The target is a transposase IS200-like domain-containing protein.

Target sequence: MGSAYQIRDQELPYYFTFQVVGWADVFSRQIYRDIVIDSFKYCQLNKGMKLYAYVIMTNHVHTIIASTANDLSGLVRDFKKYTSKQILKAASENKQESL

Starting antibody Fv, with each chain numbered sequentially: VH: EVQLQQSGPELVQPGASVKISCKTSGYILTDEPMHWVKQSHGKSLEWIGGINLGNGKASYKQSFKDKATLTVDKSSSTAYMELNSLTSEDSAVYYCATEDFGYWGQGTLVTVSA VL: DILLTQSPAILSVSPGERVSFSCRASQSIDEFLHWFQQRINGSPRLLIEYADDLSSGIPSRFSGSGSGTDFTLTINSVESEDIADYYCQQGSDNSVTFGSGTKLEIK

Structure prediction before any mutation:
Amino acid sequence: MGSAYQIRDQELPYYFTFQVVGWADVFSRQIYRDIVIDSFKYCQLNKGMKLYAYVIMTNHVHTIIASTANDLSGLVRDFKKYTSKQILKAASENKQESL
Amino acid sequence: EVQLQQSGPELVQPGASVKISCKTSGYILTDEPMHWVKQSHGKSLEWIGGINLGNGKASYKQSFKDKATLTVDKSSSTAYMELNSLTSEDSAVYYCATEDFGYWGQGTLVTVSA
Amino acid sequence: DILLTQSPAILSVSPGERVSFSCRASQSIDEFLHWFQQRINGSPRLLIEYADDLSSGIPSRFSGSGSGTDFTLTINSVESEDIADYYCQQGSDNSVTFGSGTKLEIK
């Protein structure tokens, strides 16, 4: 019997990607991968993120998340903005970053 | 282009109810709230609550939980706010706004008079 | 609830002057502070997102700064069309608050 079981009355998890346009190998460096992880931690603690899974590729991140605050689009926007600002800050402090 | 068109001004008696509409055009993202905001004459903006246009779930500021009821009609892309048991303190301009507050309705003046 | 306190209540400046608006949060909100302009009889208009990001279509004379609890909106050369009330805003979903506002007058 193929299972038709569905989880109900839970926040629906969503798949999204985060991509750093114009920086093809940003996540080849540990410092920038660590920023993504710290951003997940920050959003889980402060923005109502429920993180189910993630994978960091060379220039983008795949993730499955839900919002405990019924505003998934706002959560995704805040995550992208926070992460982008932290990456740019770290890049400006490291003069060796160039394409 | 995104537009939020609100219903016209209301003159109502104390104790009555009023229902304000906010019709959206351009696009509406599912799974994000539309906000409602109160501005009394000469005062700051006060958040009332928001309603997720995709699933109809509403959130309210605690002080408005017994005052306001938010609903949505997805087929007409229209959000509604009903205010009950009106008093003079409810006289204000009421706005709807997108989730990021990037687009606002024109405002609906509600005047509660004896 | 997080309180946003704006000061002063009224700013009065001459055209071409630099002006700064203050917003203080009752606890840290990191960079998640936004600024709005409201002209008389108008709806609020988003100026600055995330403390320092200029919103689309907003003149470059507007800028924002700050993080944590202390935030500033600056107009580097005031124009007559800038006569308005200015509000800061924080929060999303179930905890949205606006500041008390600062009125800008042109002498």

Every structure and every effect on binding described here is computed rather than measured.

## Light F32S

What happens when the starting design, the first parent, takes the substitution light F32S in CDR-L1?

The variant ranks far lower, and the parent is kept. The ring of light F32 lies against target Y42, K47, D78 and Y82, whereas the serine variant cannot be placed reliably on the target. Its contacts are therefore unknown, but a small polar side chain probably cannot fill the space that the ring occupies.

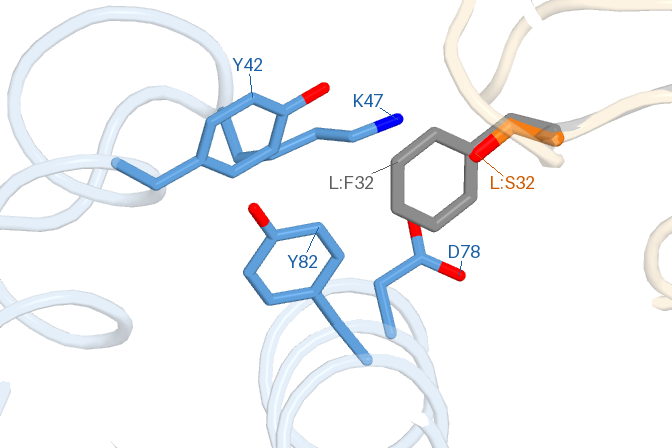
Light F32S is overlaid on the parent's pose, with the old side chain in gray, the new one in orange and target Y42, K47, D78 and Y82 in blue. In every panel, a dashed line is a polar contact in that particular model; some don't hold up in repeat predictions, and the text doesn't count them.

## Light Y50F

How does the design respond to light Y50F, which removes a hydroxyl in CDR-L2?

This substitution is predicted to weaken binding, so tyrosine stays. Light Y50 forms hydrogen bonds with target R77 and D78, rests against D78 and K81, and has a backbone hydrogen bond to K85. Phenylalanine preserves the packing and the backbone bond but loses the hydrogen bonds to R77 and D78, which suggests that the hydroxyl contributes something the ring alone cannot.

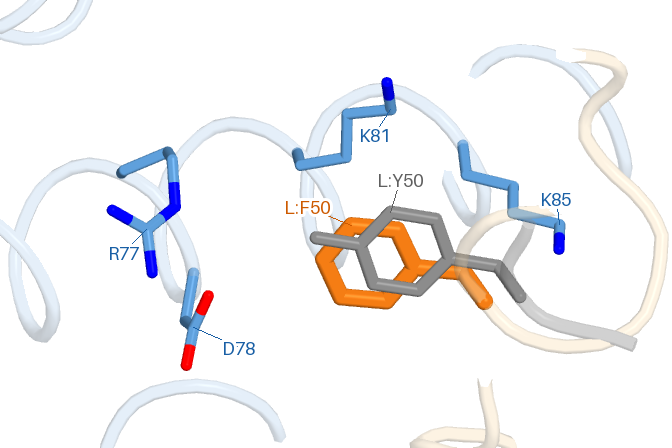
Light Y50F is shown with target R77, D78, K81 and K85.

## Light F32I

What does light F32I do by exchanging the ring for a branched hydrophobic side chain?

It is computed to be strongly unfavorable and is dropped. As with serine, there is no dependable model of the complex to compare with the ring's contacts at target Y42, K47, D78 and Y82. Hydrophobicity alone seems insufficient here, and the size and flat shape of phenylalanine probably matter too.

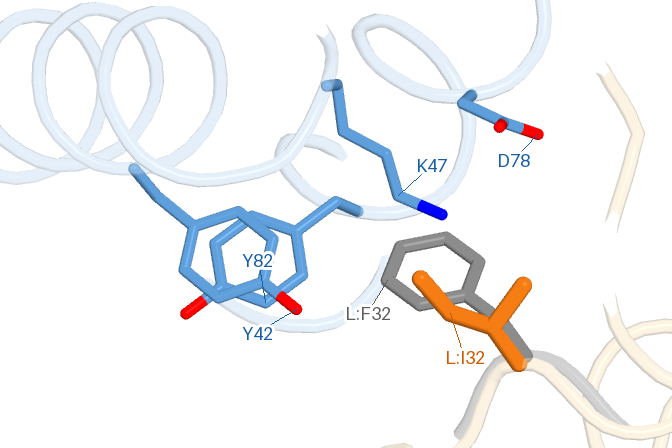
Light F32I is overlaid on the parent's pose beside target Y42, K47, D78 and Y82.

## Light Y50D

How does light Y50D fare, with an acid in place of the tyrosine?

It ranks far below the parent, which again stands. Target R77, K81 and K85 might seem to invite a negative charge, but the tyrosine also touches target D78. The variant's position on the target is too uncertain to read contacts from. A plausible explanation is that aspartate gives up the ring's packing and the hydroxyl's reach while bringing like charges together.

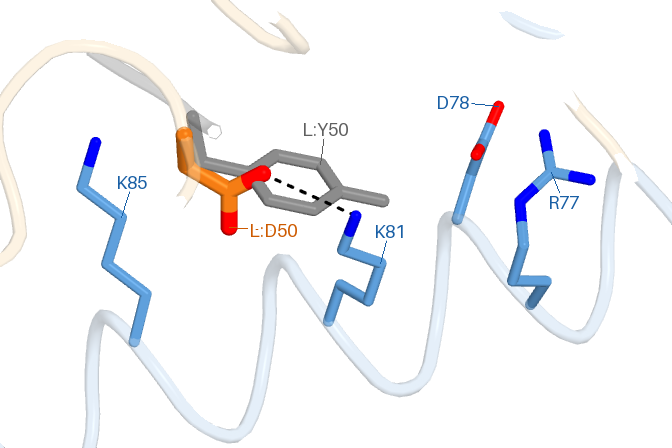
Light Y50D appears alongside target R77, D78, K81 and K85.

## Light D53E

What comes of lengthening an acidic side chain in CDR-L2 with light D53E?

Predicted binding is essentially unchanged, and aspartate is retained. Light D53 forms salt bridges with target K81 and K85, while glutamate pairs only with K81. The lost bridge has no evident cost, perhaps because neighboring light D52 already offers target K85 a negative partner.

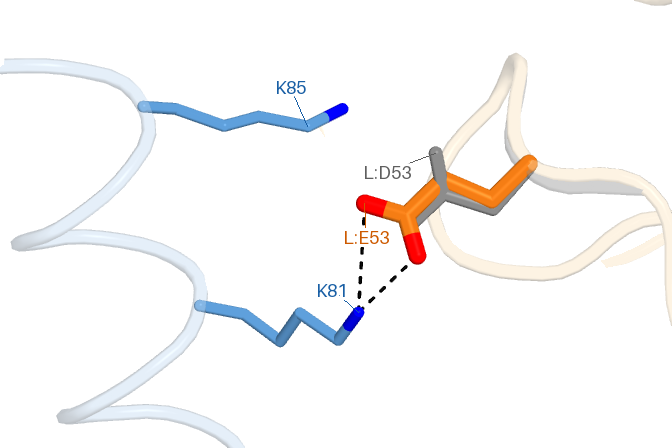
Light D53E is shown near target K81 and K85, with the parent overlaid on the variant's pose.

## Heavy P33L

Does heavy P33L, in CDR-H1, shift the ranking?

The variant ranks about level with the parent and is not carried forward. Proline sits against target D71, and leucine does the same. The larger side chain finds no additional partner, which may be why it brings no advantage.

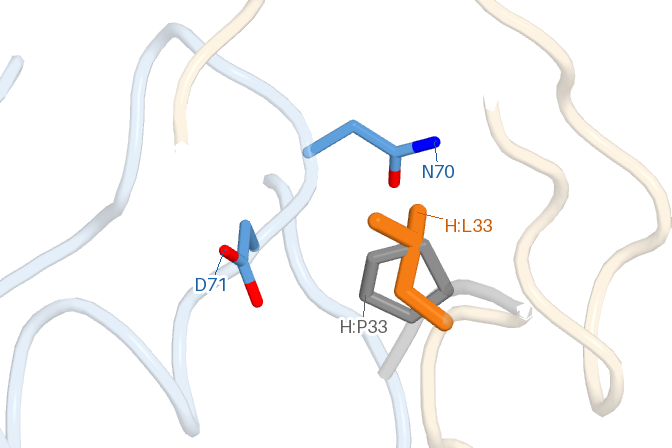
Heavy P33L is shown near target N70 and D71, with the parent overlaid on the variant's pose.

## Light D93G

What follows when light D93G removes a side chain from CDR-L3?

The substitution is predicted to strengthen binding, and this variant becomes the parent. Aspartate leans on target A69, whereas glycine makes a backbone hydrogen bond to target D71. Elsewhere, heavy K57 gains a backbone hydrogen bond to target N70. Glycine may let the backbone settle against this target loop, and removing a negative charge near D71 may also help.

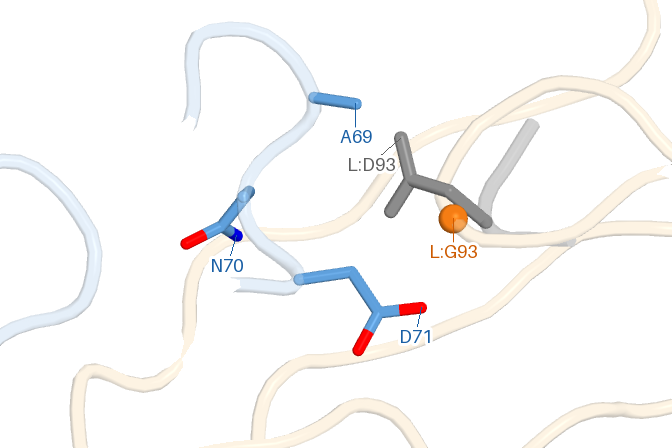
Light D93G is drawn with target A69, N70 and D71.

## Light D30R

With light G93 in place, what is the effect of the charge reversal light D30R in CDR-L1?

It ranks higher, giving a new parent that carries light D30R/D93G. Aspartate touches target Y42 and Y82 and forms a hydrogen bond with Y42. Arginine still lies against both rings, but bonds to Y82 instead and adds a salt bridge with target D38. Its length and positive charge appear to suit an aromatic patch with an acid within reach.

Other contacts shift as well. Light E31 gains a hydrogen bond to target Q86 and a salt bridge with K89, heavy D31 pairs with target R8, and heavy E32 loses its packing against target S73. The benefit may therefore extend beyond the arginine's own contacts.

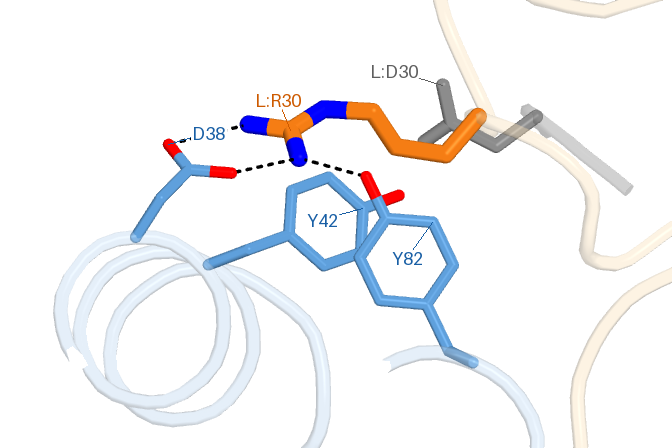
Light D30R is shown beside target D38, Y42 and Y82.

## Light Q27D

How does the parent take an added negative charge in CDR-L1, through light Q27D?

The change is computed to be roughly neutral, and glutamine remains. Light Q27 only grazes target N46, and aspartate has no consistent partner, so the position seems peripheral. Heavy D31 meanwhile trades its salt bridge with target R8 for contact with target I7, a hint that this bridge is not decisive.

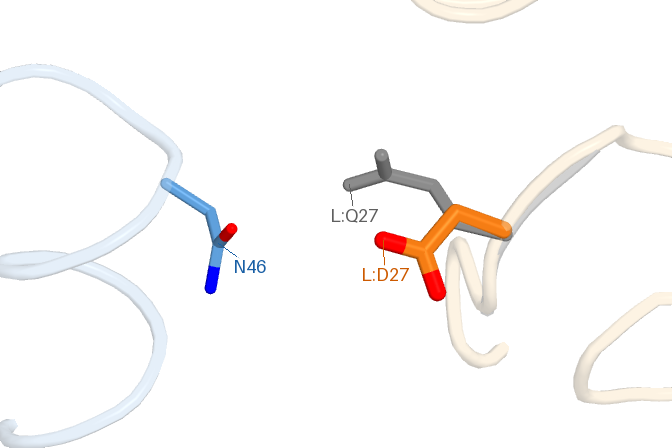
Light Q27D is pictured with target N46.

## Light R30Y

What if light R30Y sets an aromatic ring beside the target's tyrosines?

Binding is predicted to weaken, so the parent keeps arginine. The new tyrosine still contacts target Y42 and Y82, but the salt bridge to D38 and the hydrogen bond to Y82 disappear. Farther away, heavy D31 loses its bridge to target R8, and heavy E32 regains packing against target S73. Contact with the rings apparently does not make up for arginine's polar interactions.

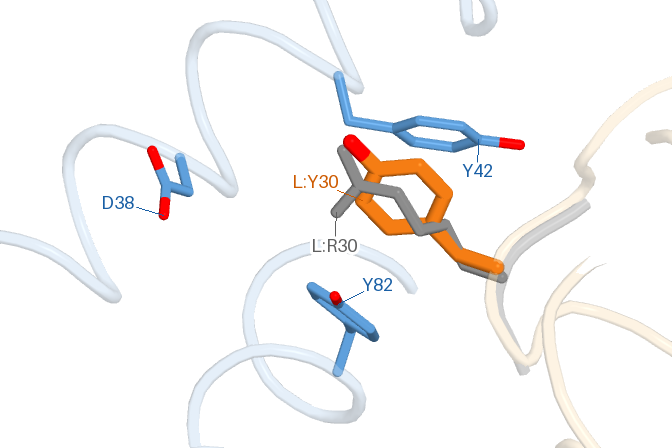
Light R30Y appears with target D38, Y42 and Y82.

## Light R30Q

Where does light R30Q rank, with a flexible side chain that is polar but uncharged?

It ranks lower than the parent and is set aside. Glutamine keeps the contact with target Y42 and Y82, yet it neither pairs with D38 nor forms a hydrogen bond with Y82. The bridge from heavy D31 to target R8 is lost again. Aspartate, tyrosine and glutamine all touch the same rings and all trail arginine, which points to its charge and reach as the likely advantage.

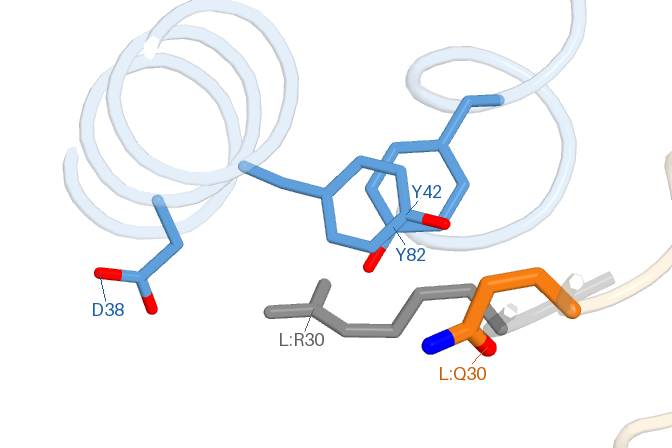
Light R30Q is drawn next to target D38, Y42 and Y82.

## Heavy E32D

What results from shortening an acid in CDR-H1 with heavy E32D?

The ranking hardly moves, and glutamate is kept. Both side chains form a hydrogen bond with target S73. Glutamate also lies near the like charge of target D71, which aspartate avoids, but that relief brings no predicted gain. The repulsion may be mild to begin with.

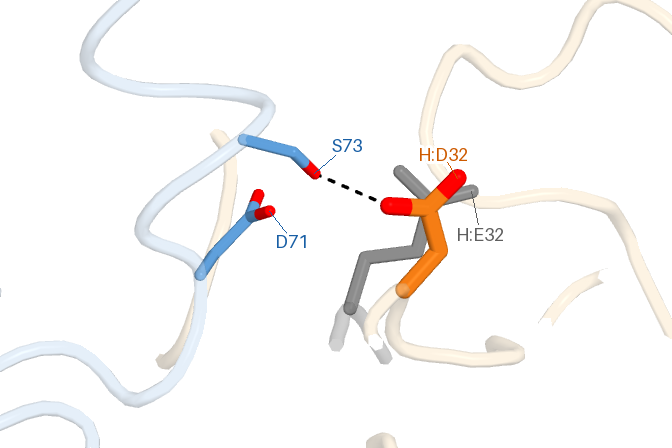
Heavy E32D is shown with target D71 and S73.

## Light Y50D revisited

How does light Y50D behave now that the parent carries light D30R/D93G?

It is computed to be unfavorable and is not adopted, though the drop is smaller than before. This time the modelled contacts can be read. Aspartate touches target K81 and forms a salt bridge with it, but loses the tyrosine's hydrogen bonds to R77, D78 and K85 and sits close to the negative charge of D78.

Light E31 also loses its links to target Q86 and K89, while heavy N55 gains a hydrogen bond to the backbone of target R8. The new contacts seem too little to offset the losses and the repulsion.

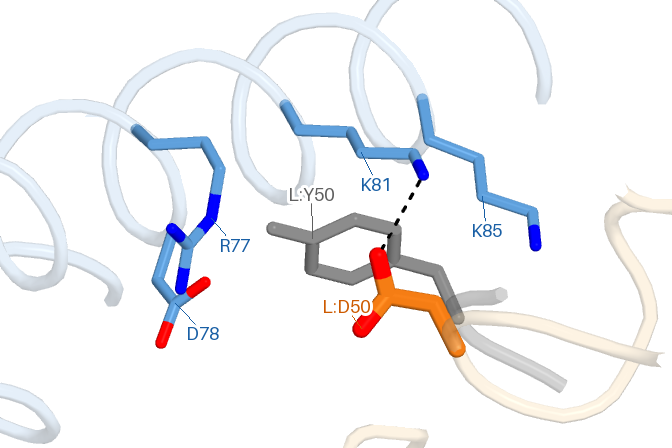
Light Y50D is pictured among target R77, D78, K81 and K85.

## Light E31L

What happens when light E31L replaces a charged CDR-L1 residue with a hydrophobic one?

Predicted binding stays about the same, and the parent is unchanged. Glutamate forms salt bridges with target K85 and K89 and a hydrogen bond with Q86. Leucine instead nestles against target Y82 and K85, and light Y50 loses its backbone hydrogen bond to K85. The new packing may balance these losses, since salt bridges exposed to water often contribute little net energy.

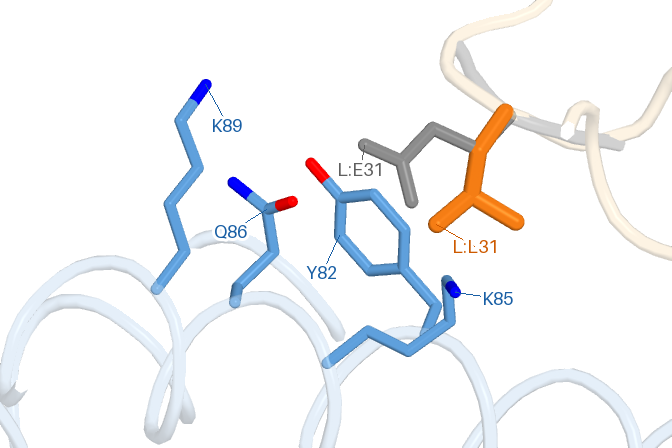
Light E31L is shown alongside target Y82, K85, Q86 and K89.

## Light F32L

How does leucine compare with phenylalanine in the variant light F32L?

The variant ranks lower, and phenylalanine stays. Leucine maintains contact with target K47 and D78 but no longer reaches Y42 or Y82. Light E31 and light Y50 gain packing against target K85 and R77, respectively, while heavy D31 loses its bonds to target R8 and Q10. Together with the serine and isoleucine results, this suggests that the site favors a ring able to meet both target tyrosines.

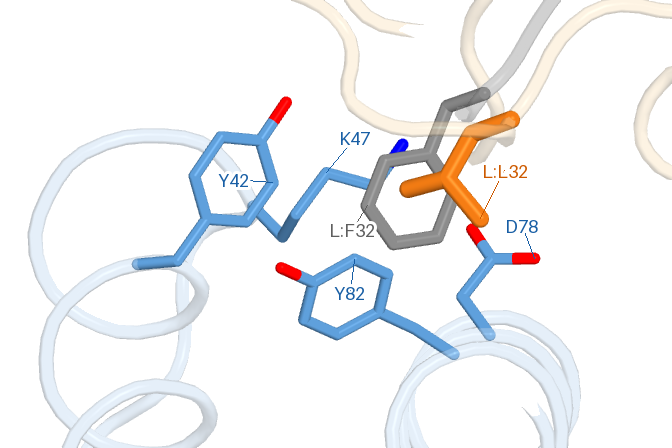
Light F32L appears beside target Y42, K47, D78 and Y82.

## The final design

Which design comes out best overall?

It is the one carrying light D30R/D93G, which ranks far higher than the start and has a confidently predicted interface.

Final sequence: VH: EVQLQQSGPELVQPGASVKISCKTSGYILTDEPMHWVKQSHGKSLEWIGGINLGNGKASYKQSFKDKATLTVDKSSSTAYMELNSLTSEDSAVYYCATEDFGYWGQGTLVTVSA VL: DILLTQSPAILSVSPGERVSFSCRASQSIREFLHWFQQRINGSPRLLIEYADDLSSGIPSRFSGSGSGTDFTLTINSVESEDIADYYCQQGSGNSVTFGSGTKLEIK

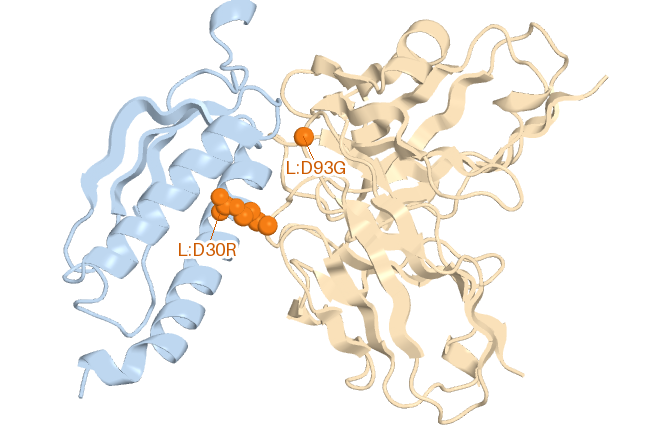
The whole final complex is shown with the target in pale blue, the binder in pale orange and the side chains that differ from the start as orange spheres.

## What the target favors

What do the predictions favor in a binder for this target?

Against the target's helices, they favor phenylalanine at light 32 to contact Y42 and Y82, tyrosine at light 50 to form hydrogen bonds with R77 and D78, and arginine at light 30 to reach D38 and bond with Y82. At the target loop from A69 to D71, they prefer glycine to aspartate at light 93, where the backbone makes the contact.

Other positions look more tolerant. Either acid serves at light 53 and heavy 32, leucine is accepted at light 31 and heavy 33, and aspartate makes little difference at light 27. The predictions argue against replacing the ring at light 32 with a small or aliphatic side chain, removing the hydroxyl or placing an acid at light 50 beside target D78, and giving up the long, positively charged side chain at light 30.